# Substitutions in a minibinder against bleomycin resistance protein

The target is the bleomycin resistance protein from Spongiactinospora.

Target sequence: MRTIYALARSEDPEATVDWLVNVIGFSAHSVAKGEDGRVSHAELVLGDEMIMIGQGRPGGPGIYIAIDDPDAHHDRVAAAGTKITQKPADQPYGSREYACKDPGGNDWYFGTYRP

Starting binder: DDDDVEVEIAVYDSDDGLVRILITATNPNGQRFILIAQGPAEDEAELRERARDYVREIRELLR

Computed backbone of the complex, before any changes:
């Protein structure tokens, strides 16, 4: 079966993975380490969703995750020290969403829009 | 054979002179992924091209 997963390239995949697990609530499905013993690639799950984290310069689009309460989610994520790049706001496509940046330089969007 | 994944790109204006581009990819089992690119409105054509490049990269990784 062929599937497509979102991929985020991180300058520090270990920090990105730690943030996704400890702040956002993903679970690690598989983790690979480079020669320095630090994470270089990971596959993480949240419910039925899977994302991949790889080594590299971030530069792709931000990853969007649908959630029920972006204001509360934002407050918890900001309290953990995450850089907030957009406060919770209503978007023209019907989403209440906010944006933040992970320790590896990727943009993340959390909102109510479900296509 | 690149018709197994559907990709839709929609562009939205923002209040601060930015555009936001929603990239929706739908895999064959109906699961959807949304990616967002944002930048100055004057760069819309470049942002659209980068979005297409990202989707192409993901498709290449899955061969």

All structures and binding effects described here are predicted from computer models, and none is measured.

1. With Y12D, the predicted interface is worse than that of the starting binder, which remains the working design. Y12, on the binder's first strand, rests against target P92 and Y93. The aspartate variant cannot be placed on the target with confidence. A short, charged side chain is probably a poor replacement for an aromatic ring against these two ring-shaped residues.

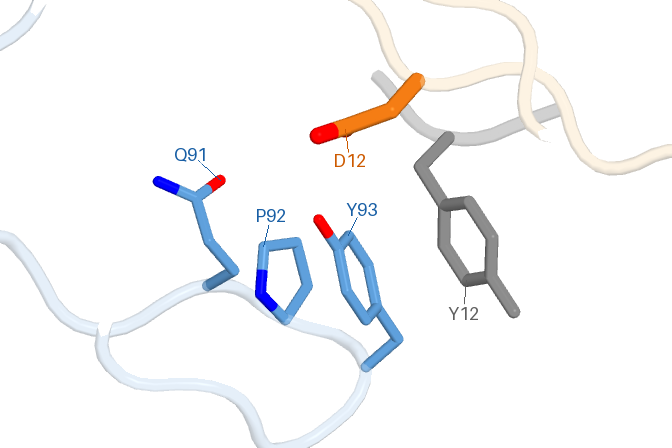
Y12D beside target Q91, P92 and Y93, with the old side chain in gray, the new one in orange and target residues in blue. Only one of the repeated predictions is pictured each time, with dashes for its possible hydrogen bonds; some don't hold up in repeat predictions, and the text doesn't count them.

2. The I34W variant, set against the working design, is predicted to be a weaker binder and is dropped. I34, on the binder's third strand, forms a backbone hydrogen bond with target Y64 and nestles among Y64, Y113 and P115. Tryptophan yields no reliable model of the complex, perhaps because it is too bulky for that space.

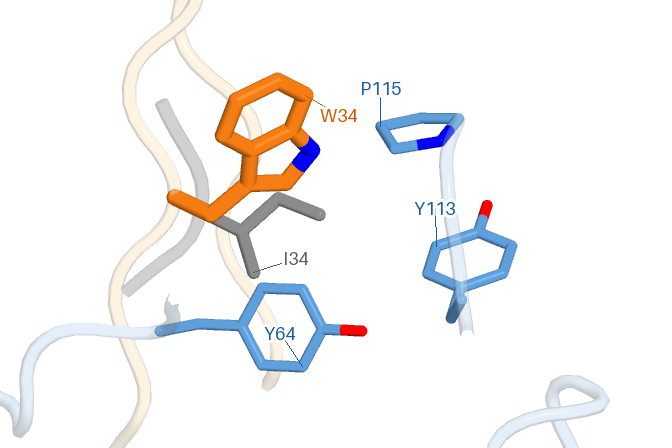
I34W laid onto the earlier design's pose, with target Y64, Y113 and P115.

3. The V5I variant is predicted to bind far more tightly and becomes the working design. This binder loop position touches target I4 both before and after, and the extra carbon may improve the hydrophobic fit. Elsewhere, binder N27 gains a hydrogen bond to target T3, while binder Q31 gains one to the backbone of target M1 and a contact with R2. Binder I58 loses touch with target I4. The benefit may therefore come partly from a rearrangement around the target's N-terminus.

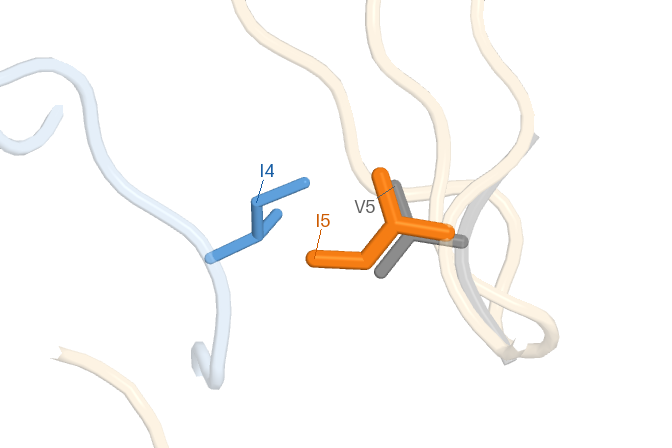
V5I beside target I4.

4. For N27D, the prediction is essentially no change in binding, and the working design keeps asparagine. On the binder's second strand, either residue hydrogen-bonds to target T3 and touches I4, and aspartate also bonds to the T3 backbone. Binder N29 and Q31 gain hydrogen bonds to target M1 and R2, respectively, but Q31 gives up those to M1 and T3. The gains and losses plausibly cancel.

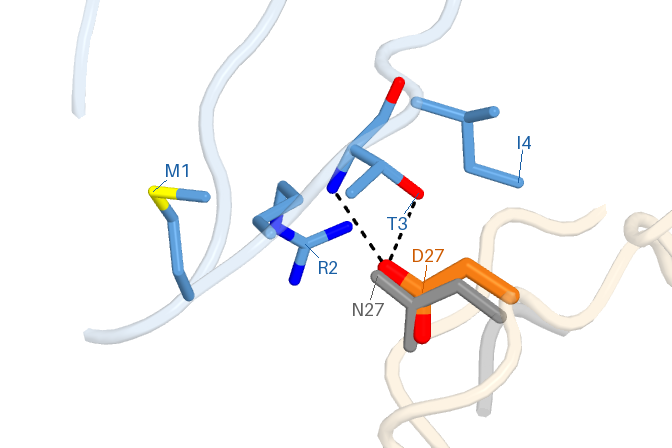
N27D with target M1, R2, T3 and I4.

5. Introducing R32P brings a large decline in predicted binding, so arginine stays. R32, on the binder's third strand, hydrogen-bonds through its backbone to target R2 and also bonds to the backbone of target P115. Proline still touches P115 but makes neither bond, and binder N27 and Q31 lose the interactions gained with V5I. Proline has no backbone NH and fits strands poorly, which could explain the spread of the damage.

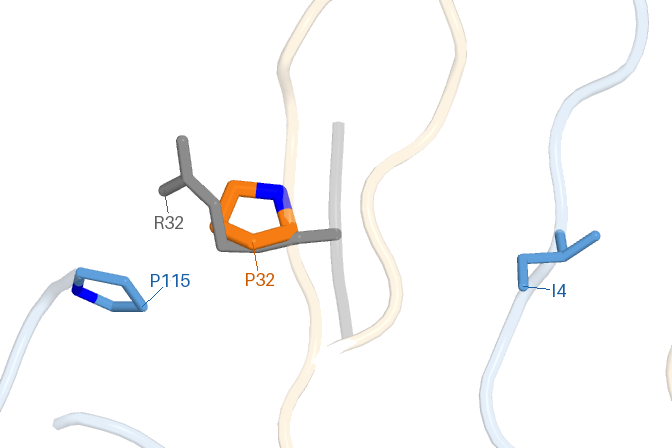
R32P with target I4 and P115.

6. Q38E is expected to leave the binder about equally potent at binding and is not adopted. Q38, on the binder's third strand, only grazes target Q86 and Y109. Glutamate forms a hydrogen bond to Q86, but binder Q31 and R32 lose some interactions with target R2 and T3, which may offset it.

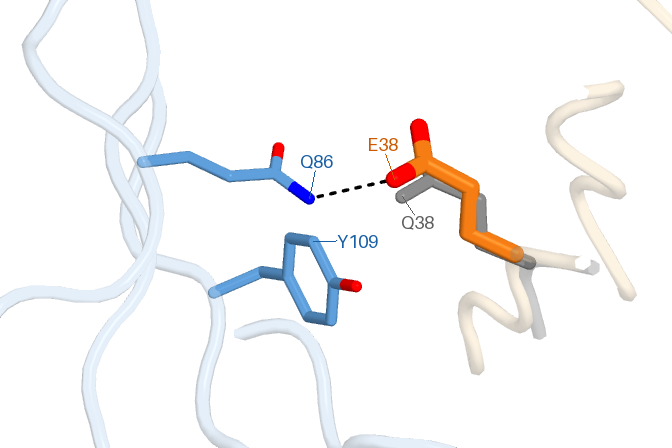
Q38E with target Q86 and Y109.

7. With D16G, the modelled interface is worse than that of the working design, and aspartate stays. Neither residue at this binder loop position keeps a consistent contact with the target, so direct contacts do not explain the result. Binder Q31 and R32 lose interactions with target M1 and R2, possibly an indirect effect of a more flexible loop.

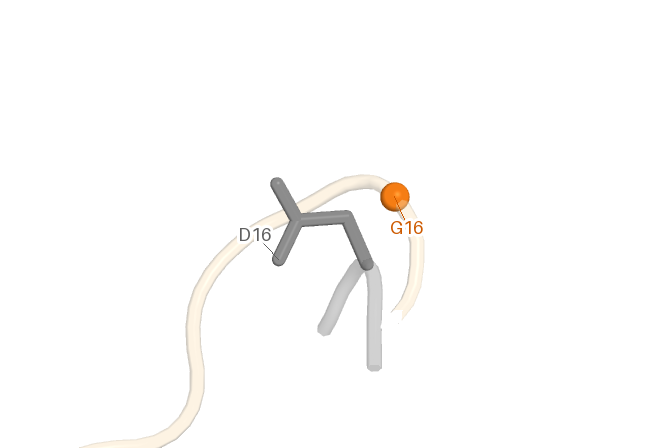
D16G, with no target residue close enough to be drawn.

8. The Q31D/R32S variant is predicted to be a far weaker binder than the working design and is discarded. In the working design, these third-strand neighbors hold both ends of the target chain: Q31 engages target M1, R2 and T3, and R32 bonds to target R2 and P115. The variant has no dependable binding pose. Shorter side chains may fail to reach these partners, though the effects of the two substitutions cannot be separated.

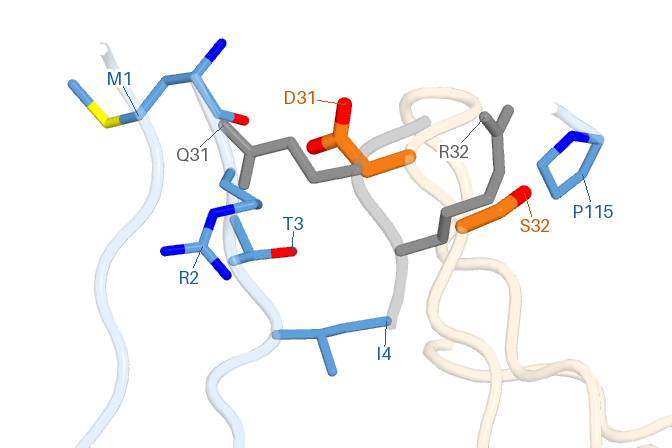
Q31D/R32S with target M1, R2, T3, I4 and P115.

9. The complex with the I36M variant is computed to be much less tight, so isoleucine stays. I36, on the binder's third strand, pairs its backbone with target G62 and lies against Y64 and Y109. With methionine, the binder's placement becomes uncertain. Hydrophobicity alone seems insufficient here, and the stiffer, β-branched isoleucine may support both the strand and its fit against the tyrosines.

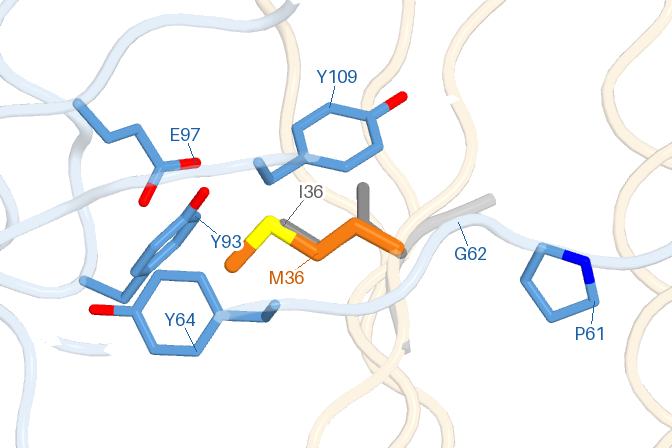
I36M with target P61, G62, Y64, Y93, E97 and Y109.

10. For I58V, the prediction is reduced binding, and the variant is set aside. I58, on the binder's helix, sits against target L7, whereas valine only brushes Y5 and L7. Hydrogen bonds from binder R20 to target Q91 and from binder R32 to target R2 also disappear. Valine, one carbon smaller, probably falls short of the hydrophobic surface.

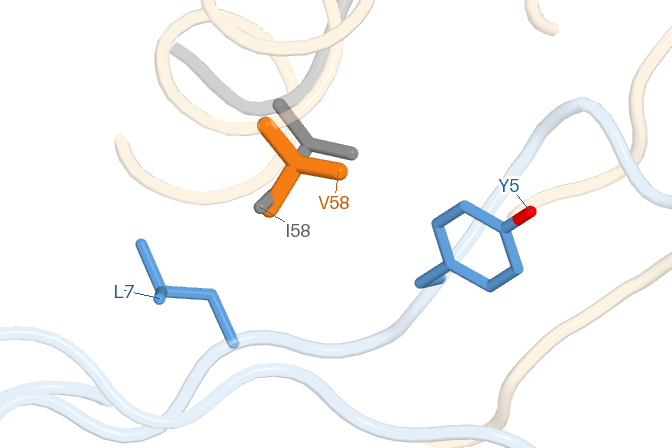
I58V with target Y5 and L7.

11. Introducing E57Q causes a steep fall in predicted binding, and glutamate is retained. E57, on the binder's helix, forms a salt bridge with target R9. Glutamine makes no lasting target contact, and binder Q31 and R32 lose hydrogen bonds to target T3 and R2. Because glutamine is nearly the same size but neutral, the negative charge appears to be what matters.

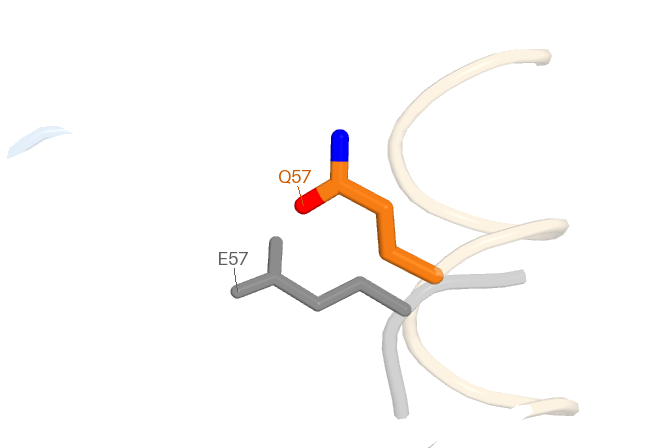
E57Q with the old binder laid onto the new pose and no target residue close enough to be drawn.

12. E57Y is expected to make the binder far less potent at binding and is not kept. The salt bridge to target R9 loses its acidic partner, and no trustworthy pose emerges. An aromatic ring can stack against arginine, but here tyrosine, like glutamine, seems unable to stand in for the charge.

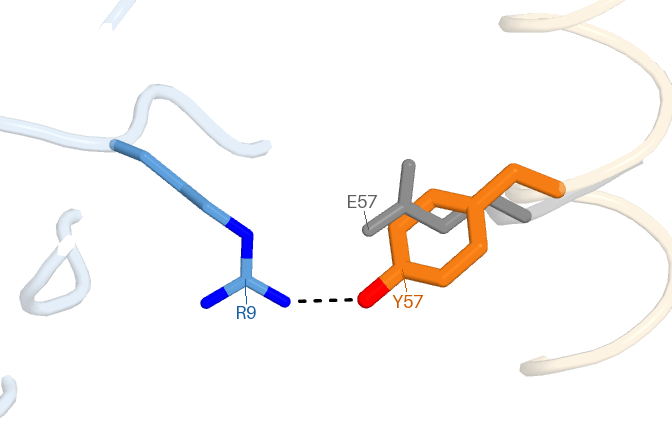
E57Y beside target R9.

13. With I34T, the predicted interface is worse than that of the working design, which keeps isoleucine. Threonine preserves the backbone hydrogen bond and packing with target Y64 but loses Y113 and P115. A new contact between binder L35 and target G62 evidently does not compensate. Together with I34W, this suggests a site that suits a medium-sized hydrophobic side chain.

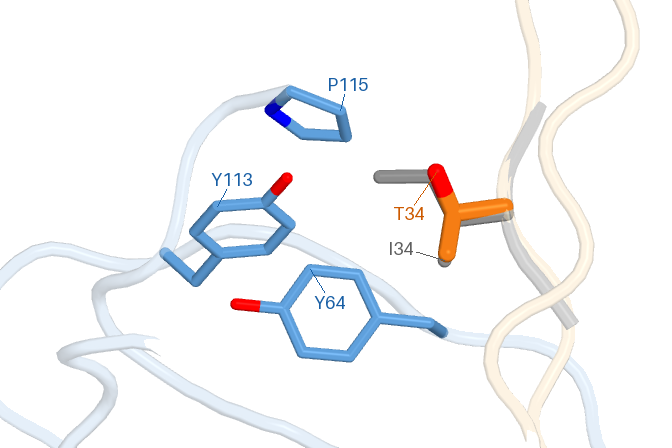
I34T with target Y64, Y113 and P115.

14. The V19I/Q38V variant is predicted to be a stronger binder, and both substitutions join V5I in the working design. Position 19, on the binder's second strand, has no persistent target contact with either residue. Binder V38 settles against target Y109, which glutamine only skimmed. Binder N27 trades its hydrogen bond to target T3 for packing there and a bond to the I4 backbone, and binder P28 now touches target M1. Binder R20 and Q31 lose bonds to target Q91 and M1, respectively. A nonpolar, strand-favoring valine plausibly suits the tyrosine ring, but neither substitution is tested alone, so neither can take the credit.

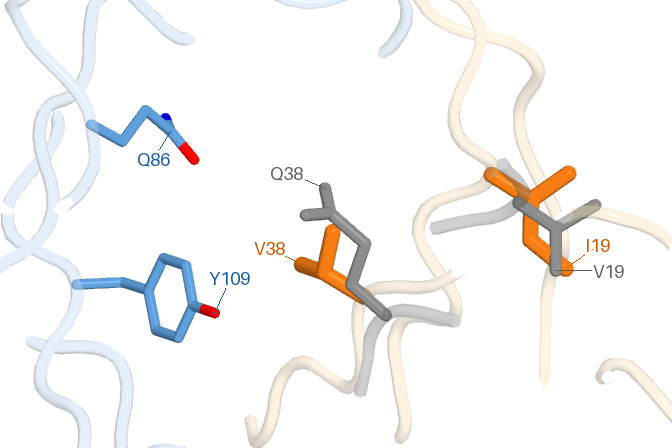
V19I/Q38V with target Q86 and Y109.

15. The complex with the L62A variant is modelled as tighter than that of the working design, and the substitution is carried forward. Near the binder's C-terminus, alanine touches target I4 as leucine did, while binder P28 loses its contact with target M1. These contacts do not explain the gain. The smaller side chain may simply leave more room for the target's N-terminal segment.

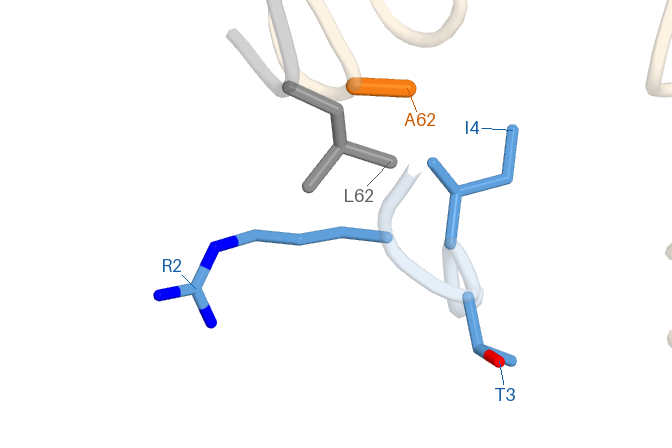
L62A with target R2, T3 and I4.

16. For I58L, the prediction is enhanced binding, and leucine enters the working design. Going into this variant, binder I58 touches only target I4, whereas leucine reaches both I4 and L7. Leucine branches farther from the backbone and favors helices, so it may span this patch more easily. That reading also fits the loss predicted for the shorter valine.

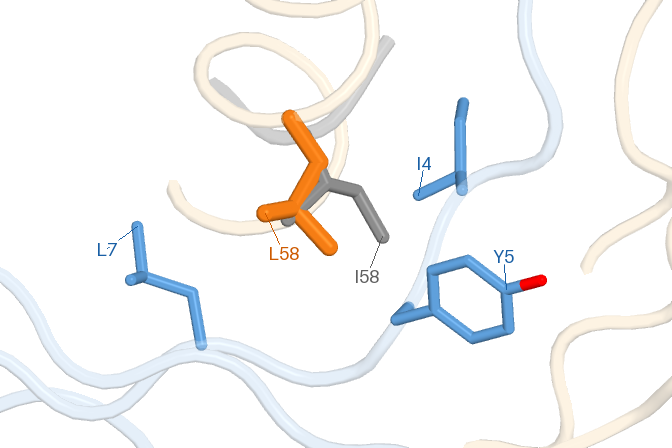
I58L with target I4, Y5 and L7.

The best design overall is V5I/V19I/Q38V/I58L/L62A. It is predicted to bind far better than the starting binder, and its interface is modelled with confidence.

Final binder: DDDDIEVEIAVYDSDDGLIRILITATNPNGQRFILIAVGPAEDEAELRERARDYVRELRELAR

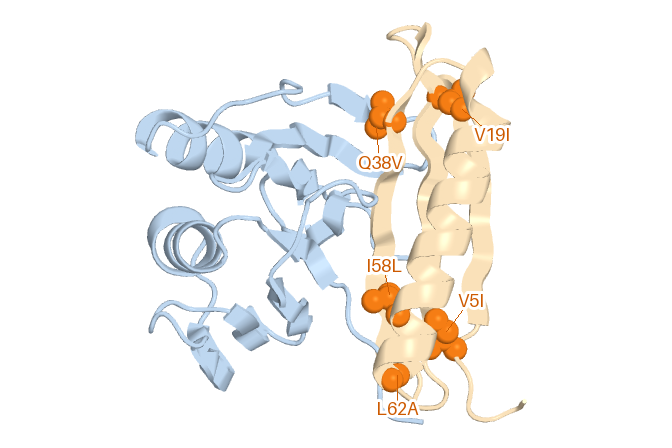
The whole final complex, with the target in pale blue, the binder in pale orange and the side chains that differ from the start as orange spheres.

Against this target, the predictions favor a binder strand that pairs with the backbone of target G62 and Y64. Isoleucines at binder positions 34 and 36 provide that pairing and together cover target Y64, Y109, Y113 and P115. The predictions also favor a negative charge at binder position 57 for target R9 and a tyrosine at binder position 12 for target P92 and Y93.

Around target I4 and L7, the preferred binder side chains are nonpolar and closely sized: isoleucine at 5, leucine at 58 and alanine at 62. Binder V38, against target Y109, is favored in combination with I19. Binder Q31 and R32 are best retained, although their early hydrogen bonds do not persist in the final model.

In the binder, the predictions argue against neutralizing 57, placing proline at 32 or glycine at 16, and using aspartate at 12, valine at 58, methionine at 36, or a bulky or small polar residue at 34. New hydrogen bonds from acidic residues at 27 or 38 come with losses elsewhere and bring no predicted gain.